The target is the Trp operon repressor from Legionellales.

Target sequence: MMSEKSDLGLDRFFKLISAASERSDLLELFRCFFTPEELSALSLRVNVVKALSDGELTQREIAKQLHTSISKVTRGSRQLKSVSSTLIEQMSLL

Starting minibinder: LEETIQMLEIIVEQLKEDAPGFGFFLQGVIEEIKELEKEDPKEAERIAENLLYVLQEIGREYAKNQ

Folding the sequences together gives this model.
Amino acid sequence: MMSEKSDLGLDRFFKLISAASERSDLLELFRCFFTPEELSALSLRVNVVKALSDGELTQREIAKQLHTSISKVTRGSRQLKSVSSTLIEQMSLL
Amino acid sequence: LEETIQMLEIIVEQLKEDAPGFGFFLQGVIEEIKELEKEDPKEAERIAENLLYVLQEIGREYAKNQ
Repeated sequence: MMSEKSDLGLDRFFKLISAASERSDLLELFRCFFTPEELSALSLRVNVVKALSDGELTQREIAKQLHTSISKVTRGSRQLKSVSSTLIEQMSLL
Repeated sequence: LEETIQMLEIIVEQLKEDAPGFGFFLQGVIEEIKELEKEDPKEAERIAENLLYVLQEIGREYAKNQ
């Protein structure tokens, strides 16, 4: 089963992040474990969520600034509408 | 702990649209944290907070490298 190899990778990764005593070691683990393309995709989503939570820019401005489609930003905004204001405030500080 | 997990899930849910395999992998990490919470909530909280910190740093790091 192909999922067995995927489960092994997840198990190993989780043990490594659990064992990391310093946050800088965890960041380096991400750099070693994932491709630049994967890290860029993750960075985009972190920044979209942060910018939407911040509320300073329009969705169109966010899309332009982050070099992504307006549809990705709009979908992110829809998902945030059901999120508590306390959590929105916390995400704005990412 | 619940808020930290919710923040992670929001990011990962949106990531699945752009990078489904990567999003699925990180969702699995969140599920492991939820399982650990049942046995050791302080350790689960530490891991979740460290993971969120790393996501924050990845956001900053890759914004600098244009």

All structures and binding outcomes here are computed predictions, not measurements.

## Mutant 1

Binder Phe25 lies against target Gly9, Leu10, Phe13 and Phe34, and binder Leu26 against target Phe30 and Leu42. With p.Phe25Ile, p.Leu26Phe, p.Glu32Asp and p.Val54Thr, does the binder hold on as well as before?

No, its predicted hold is far weaker, so the starting sequence remains the working design. Ile25 reaches only target Leu10 and Phe13, while Phe26 trades target Leu42 for Phe34. Poorer coverage of this hydrophobic patch may contribute.

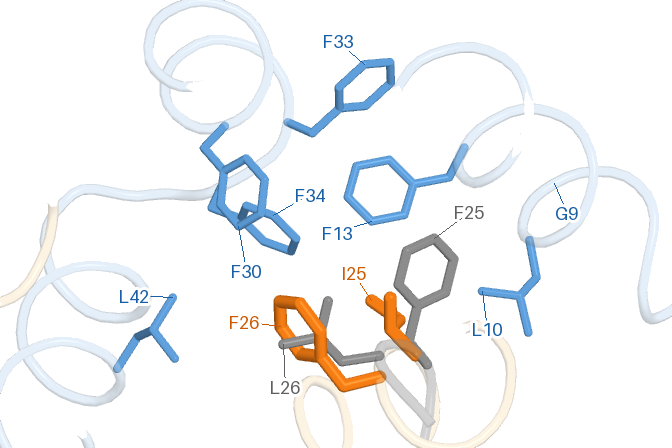
Mutations p.Phe25Ile and p.Leu26Phe near target Phe13, Phe30 and Phe34, with old side chains gray, new ones orange and target residues blue. Only one of the repeated predictions is pictured each time, with dashes for its possible hydrogen bonds; the text goes by what most predictions agree on, which may be fewer bonds.

## Mutant 2

Binder Met7 touches target Leu87, Gln90, Met91 and Leu94, and binder Phe22 touches target Phe34, Glu38 and Leu42. Should we expect improvement from p.Glu3Gln, p.Met7Gln, p.Phe22Met and p.Tyr53Trp?

Yes, improvement is expected, and all four enter the working design. Met22 keeps the ring's partners, Gln3 still hydrogen-bonds to target Gln90, and Trp53 stays against target Arg23. Gln7 loses two partners. These contacts do not readily explain the gain.

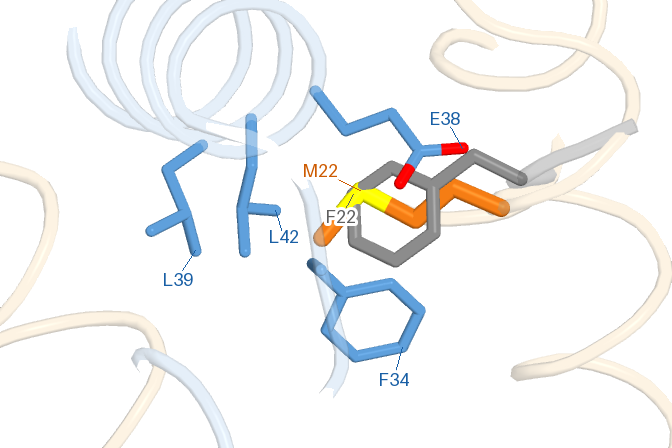
Mutation p.Phe22Met beside target Phe34, Glu38 and Leu42.

## Mutant 3

Binder Phe25 covers the patch around target Phe13, while binder Ala63 only grazes target Ser43 and Asn47. Do p.Gln6Arg, p.Glu9Met, p.Phe25Met and p.Ala63Arg make the binder less sticky?

No, it is predicted to be about equally sticky, and the working design stands. Met25 retains all the ring's partners except target Phe33, and Arg63 hydrogen-bonds to target Asn47. A long, flexible hydrophobic chain seems able to substitute at 25.

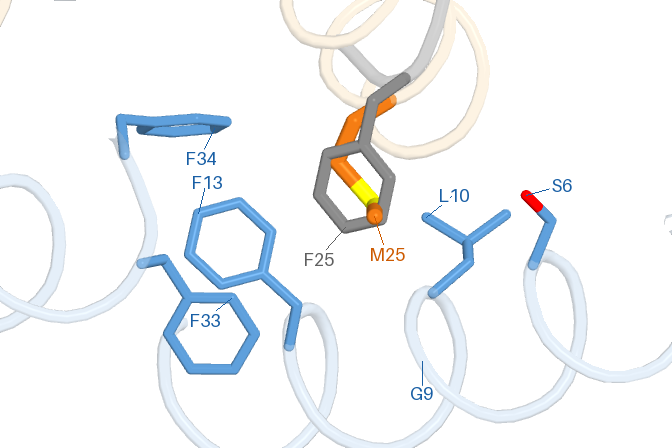
Mutation p.Phe25Met among target Leu10, Phe13, Phe33 and Phe34.

## Mutant 4

Binder Glu17 rests against target Arg75, and binder Glu43 hardly meets target Ser18. True or false: p.Glu17Gln with p.Glu43Lys would outperform the working design?

False, the prediction is a tie, and neither is kept. Gln17 hydrogen-bonds to target Arg75, suggesting that a neutral amide serves as well as an acid. Lys43 stays peripheral.

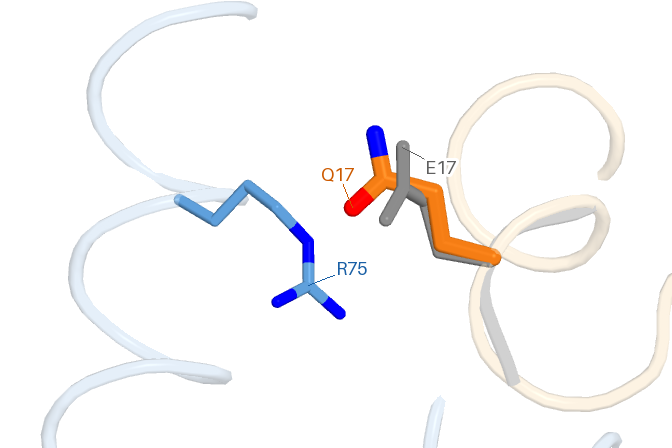
Mutation p.Glu17Gln beside target Arg75.

## Mutant 5

Binder Met22 meets target Phe34, Glu38 and Leu42, and binder Val29 meets target Leu10, Phe13 and Phe14. Do p.Met22Phe and p.Val29Ile give better affinity?

No, predicted affinity is about equal, so nothing changes. Both replacements keep the same partners, probably because each exchanges one hydrophobic side chain for another.

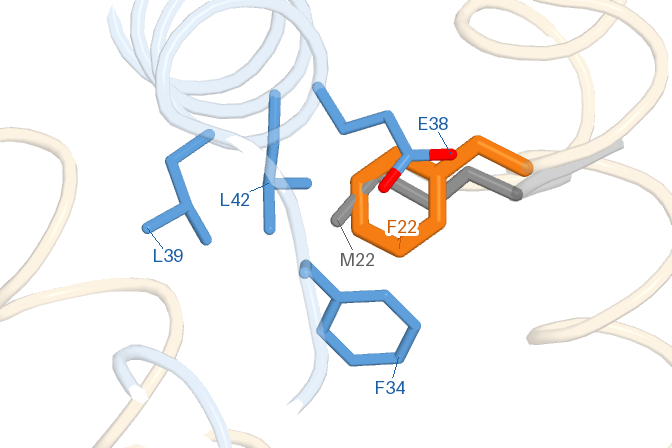
Mutation p.Met22Phe beside target Phe34, Glu38 and Leu42.

## Mutant 6

Binder Gln14 hydrogen-bonds to target Arg45, Gln79 and the Gly76 backbone, while binder Glu17 touches target Arg75. Would you agree that p.Gln14Phe, p.Glu17Tyr, p.Phe25Pro and p.Ile33Val make a better binder?

Disagree; it is predicted to bind far worse and is discarded. Phe14 and Tyr17 both lean on target Arg75, and Val33 withdraws from target Phe14. Pro25 retains only target Phe13 and may also distort its helix, making it a plausible contributor.

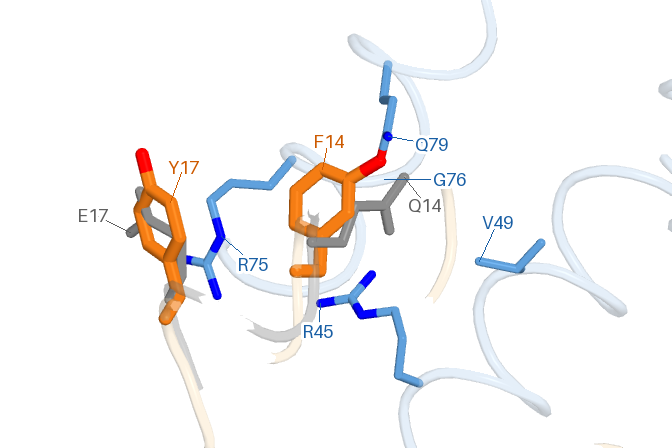
Mutations p.Gln14Phe and p.Glu17Tyr near target Arg45, Arg75 and Gln79.

## Mutant 7

Binder Asp18 forms salt bridges with target Arg45 and Arg75, while binder Ile58 and Tyr62 both touch target Ser43. Does the binder hold on as well with p.Asp18Leu, p.Met22Gln, p.Ile58Val and p.Tyr62Phe?

No, it is predicted to do far worse and is dropped. No reliable placement emerges, so new contacts are unknown. Removing the acid at 18 and making hydrophobic position 22 polar could both hurt.

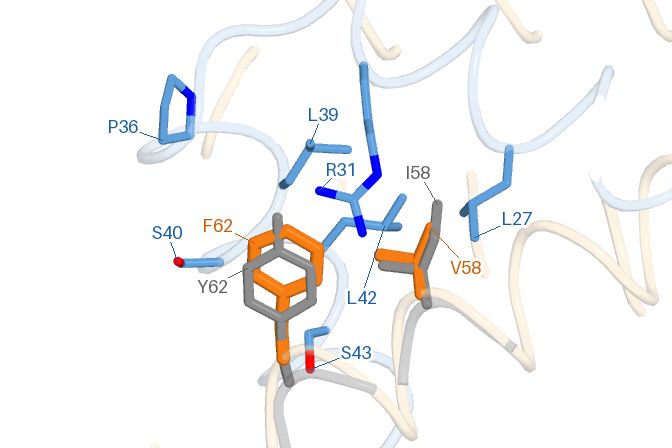
Mutations p.Ile58Val and p.Tyr62Phe near target Leu39, Leu42 and Ser43.

## Mutant 8

Binder Ile11 sits against target Val46, and binder Leu26 against target Phe30 and Phe34. Should p.Gln3Asn, p.Ile11Arg, p.Leu26Val and p.Glu57Asn improve the binder?

No, expect a steep decline; the working design stays. The model cannot settle on a bound arrangement. Arg11 would bring charge into hydrophobic surroundings near target Arg45, though the other mutations may share responsibility.

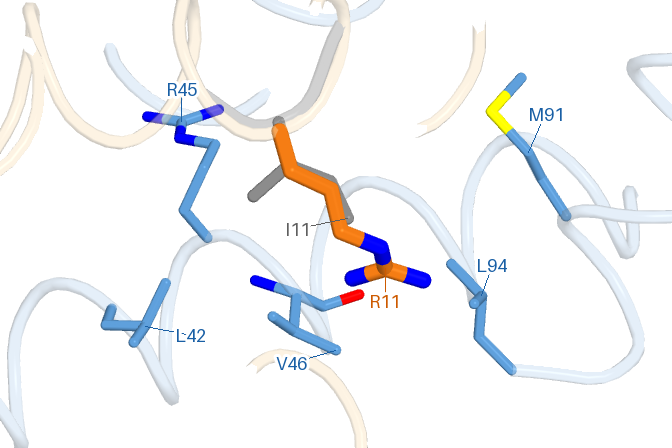
Mutation p.Ile11Arg, overlaid on the earlier design's pose, near target Leu42, Arg45 and Val46.

## Mutant 9

Binder Leu15 contacts target Ala41 and Leu42, while binder positions 13, 36 and 60 scarcely reach the target. Do p.Glu13Lys, p.Leu15Gly, p.Leu36Phe and p.Arg60Gln make it less sticky?

Yes, it is predicted to be less sticky, and is set aside. Gly15 makes a backbone hydrogen bond to target Arg45 but loses the leucine's packing. That gap, and glycine's tendency to loosen helices, may outweigh Phe36's new contact with target Phe14.

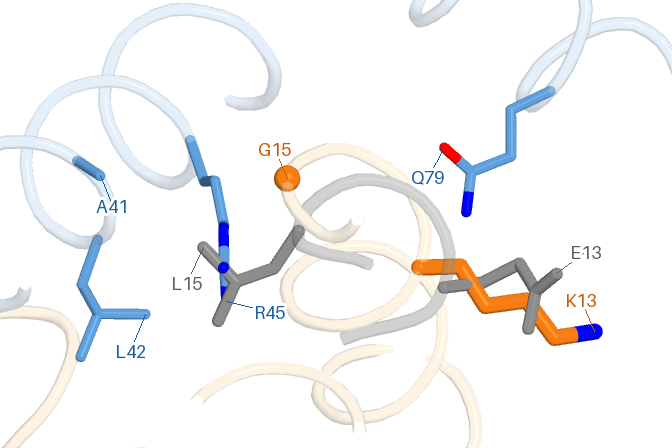
Mutations p.Leu15Gly and p.Glu13Lys near target Ala41, Leu42, Arg45 and Gln79.

## Mutant 10

Binder Ile47 nestles against target Phe14, Ile17 and Ser18, and binder Gln7 against target Leu87 and Met91. True or false: p.Gln7Arg, p.Leu15Val, p.Val29Ile and p.Ile47Arg would outperform the working design?

False, the mutant is predicted to fall far short and is not kept. Its position on the target is uncertain. Ile29 was tolerated earlier, so the two arginines facing hydrophobic surfaces, or the shorter Val15, are likelier causes.

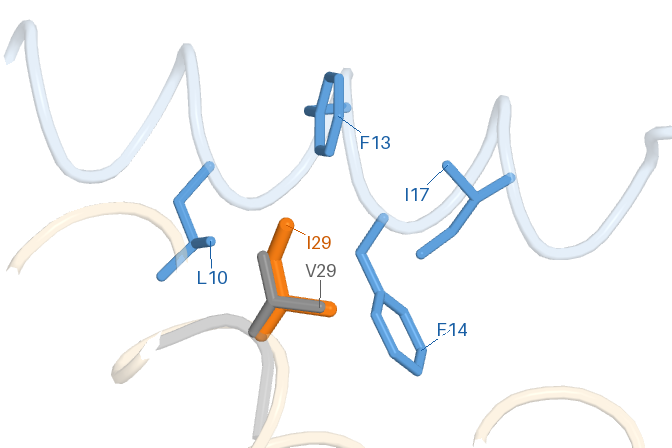
Mutation p.Val29Ile, overlaid on the earlier design's pose, near target Leu10, Phe13 and Phe14.

## Mutant 11

Binder Met22 and Leu55 both touch target Leu42, and the backbone of binder Gly59 hydrogen-bonds to target Ser43 and Asn47. Do p.Ile11Met, p.Met22Asn, p.Leu55Tyr and p.Gly59Ser raise affinity?

No, predicted affinity is much poorer, and none is adopted. Asn22 hydrogen-bonds to target Glu38 but leaves Leu42, and Ser59 loses the bond to target Asn47. Tyr55 keeps its partners, though its hydroxyl may suit this greasy site poorly.

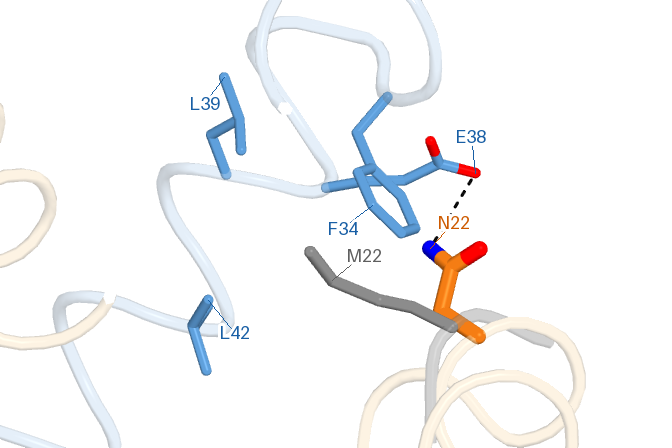
Mutation p.Met22Asn beside target Phe34, Glu38 and Leu42.

## Mutant 12

Binder Leu26 reaches target Phe30 and Phe34, while binder Glu43 merely brushes target Ser18. Would you agree that p.Leu26Val with p.Glu43His makes a better binder?

Disagree; predicted binding is worse, so the working design stands. Val26 falls almost out of reach of both rings, and His43 remains marginal. Since position 43 tolerated lysine, the shorter side chain at 26 is the likelier cause.

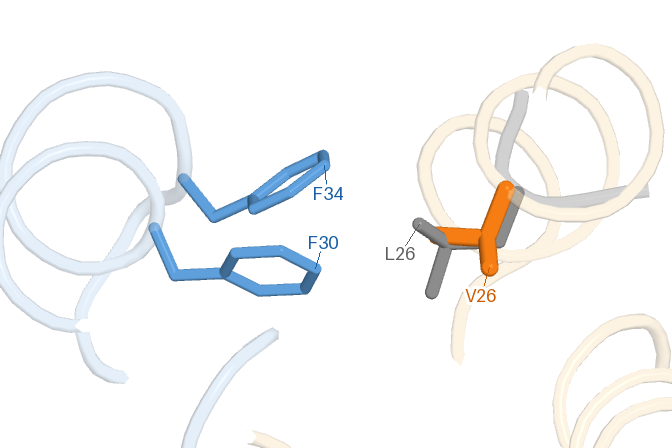
Mutation p.Leu26Val beside target Phe30 and Phe34.

## Mutant 13

Binder Ile58 touches target Leu27, Phe30, Leu42 and Ser43, and binder Glu61 forms a salt bridge with target Arg31. Does the hold remain as good with p.Gln7Glu, p.Ile10Leu, p.Ile58Leu and p.Glu61Arg?

No, the computed hold is far weaker, and the mutant is dropped. Leu58 shifts toward target Leu39 and away from Phe30 and Leu42, while Leu10 loses target Val83. Arg61 lies near the like-charged target Arg31. Altered hydrophobic fit may matter, but no mutation is isolated.

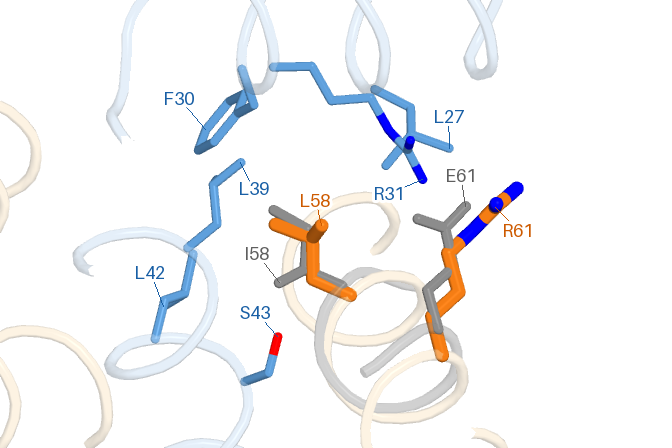
Mutations p.Ile58Leu and p.Glu61Arg near target Leu27, Phe30, Arg31 and Leu42.

## Mutant 14

Binder Gln14 hydrogen-bonds among target Arg45, Gly76 and Gln79, and binder Leu55 contacts target Phe30 and Leu42. Should we expect improvement from p.Gln14Leu and p.Leu55Phe?

Yes, improvement is expected, and both join the working design. Leu14 lies against the same residues plus target Arg75, perhaps using the nonpolar stems of their side chains. Phe55 may fill its hydrophobic site more fully. Binder Glu17 and Asp18 also gain salt bridges to target Arg45 and Lys72, respectively.

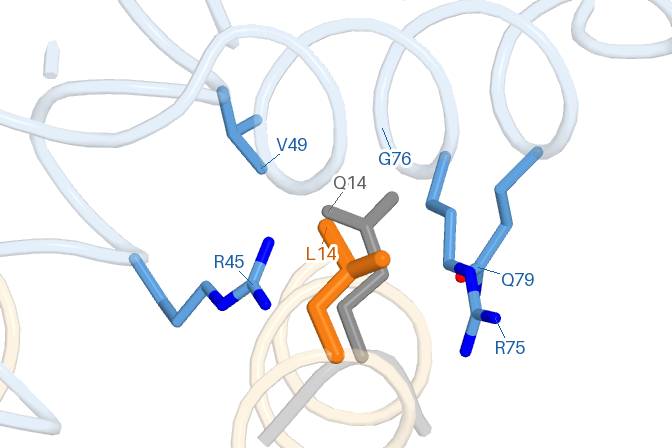
Mutation p.Gln14Leu among target Arg45, Arg75, Gly76 and Gln79.

## Mutant 15

Binder Glu17 now pairs with target Arg45 and Arg75, and binder Gly59 bonds through its backbone to target Ser43 and Asn47. Do p.Glu17Gln and p.Gly59Ala reduce stickiness?

No, predicted stickiness is about the same, and the working design is unchanged. Ala59 preserves both bonds and adds contact with target Val46, possibly offsetting the salt bridges lost at 17.

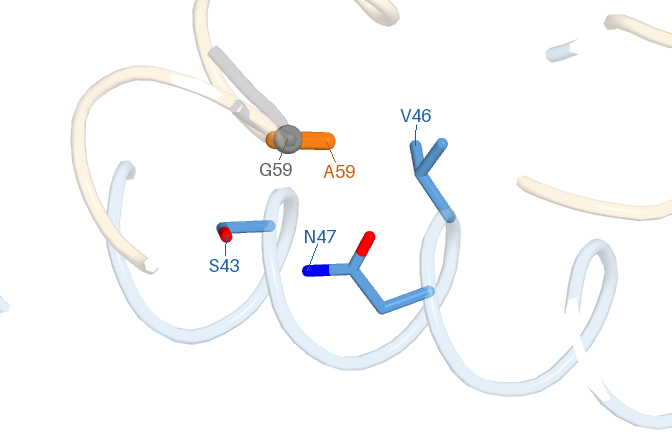
Mutation p.Gly59Ala beside target Ser43, Val46 and Asn47.

## Mutant 16

Binder Ile47 contacts target Phe14, Ile17 and Ser18, and binder Gly59 adjoins target Ser43 and Asn47. True or false: p.Ile47Leu with p.Gly59Ala would outperform the working design?

False, they are predicted to tie, so the pair is not adopted. Leu47 retains only target Phe14, while Ala59 again reaches target Val46. The loss and gain may cancel.

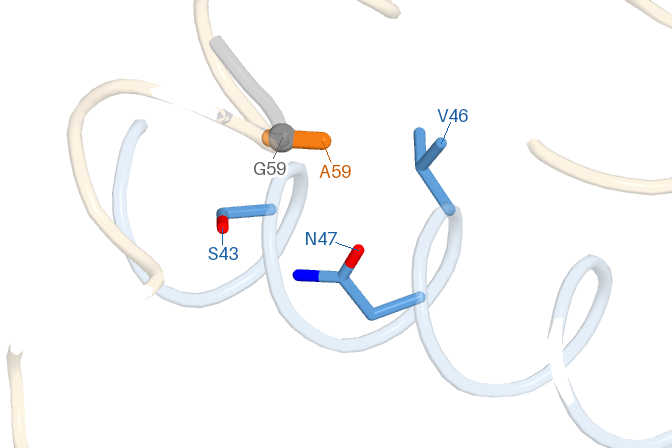
Mutation p.Gly59Ala near target Ser43, Val46 and Asn47.

## Mutant 17

Binder Glu17 and Glu61 form salt bridges with target arginines, Glu61's partner being Arg31. Do p.Glu17Gln, p.Ile47Leu, p.Gly59Ala and p.Glu61Arg together give better affinity?

Yes, predicted affinity is better, and all four are carried forward. Gln17 hydrogen-bonds to target Arg75, Leu47 touches target Phe14 and Ser18, and Ala59 meets target Val46. Arg61 exchanges the salt bridge for contact with target Leu27. Having also appeared in mutant 13, it is evidently acceptable in some settings, but the gain belongs to the combination.

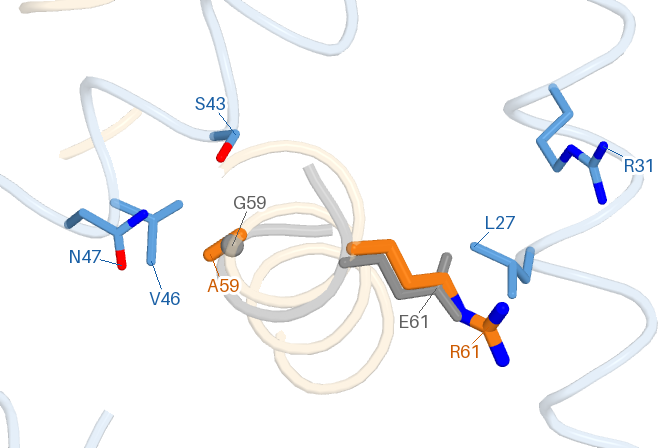
Mutations p.Gly59Ala and p.Glu61Arg near target Leu27, Arg31, Val46 and Asn47.

## Mutant 18

Binder Gln3 hydrogen-bonds to target Gln90, Phe25 spans the target's aromatic patch, and binder Leu52 touches target Leu94. Would you agree that p.Gln3Trp, p.Ala19Val, p.Phe25Ile and p.Leu52Met make a better binder?

Disagree; it is predicted to bind far worse and is discarded. Trp3 loses the hydrogen bond, Met52 pulls back from target Leu94, and Ile25 misses target Gly9 and Leu10. As in mutant 1, isoleucine may lack the reach needed here.

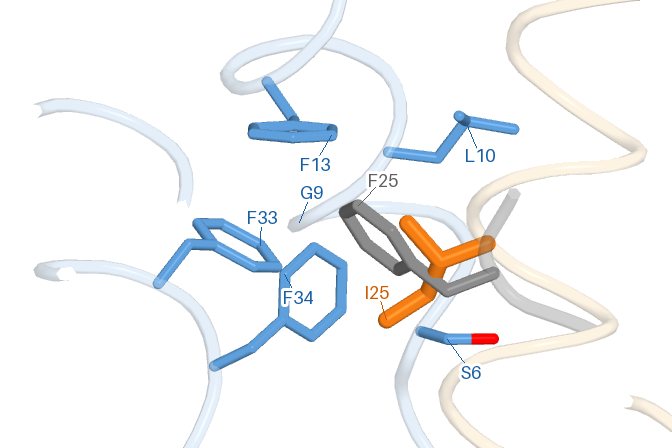
Mutation p.Phe25Ile among target Gly9, Leu10, Phe13 and Phe34.

## What does this target want?

The best design is mutant 17, predicted to bind far better than the starting design, with a confidently modelled interface.

Final sequence: LEQTIQQLEIIVELLKQDAPGMGFFLQGVIEEIKELEKEDPKEAERLAENLLWVFQEIARRYAKNQ

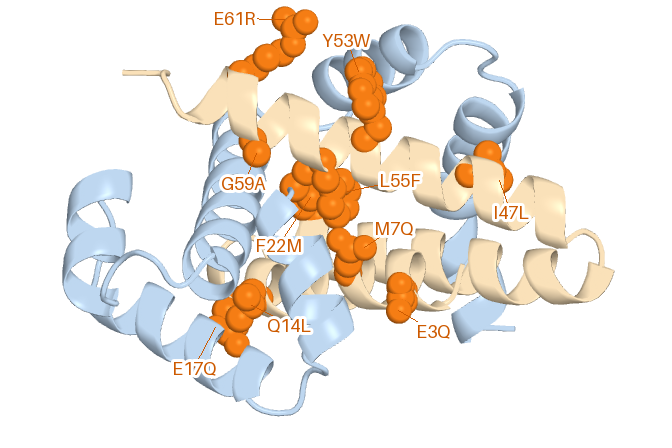
The whole final complex, with the target pale blue, the binder pale orange and side chains that differ from the start as orange spheres.

The predictions favor broad hydrophobic coverage of target Phe13, Phe30, Phe34 and Leu42. On the binder, that means Phe or Met at 22 and 25, Leu26, Phe55 and Ile58. Binder Ile10, Ile11 and Leu15 extend the surface, position 29 accepts Val or Ile, and 47 accepts Ile or Leu. Around target Arg45, Lys72 and Arg75, the favored arrangement is Leu14 beside acidic Asp18, with Gln or Glu at 17. A small residue at 59 preserves backbone bonds to target Ser43 and Asn47.

The predictions disfavor shortening binder positions 15 and 26, placing Ile or Pro at 25, making 22 polar, and introducing arginine at 11 or 47. Because these mutations were always tried alongside others, each caution is an inference.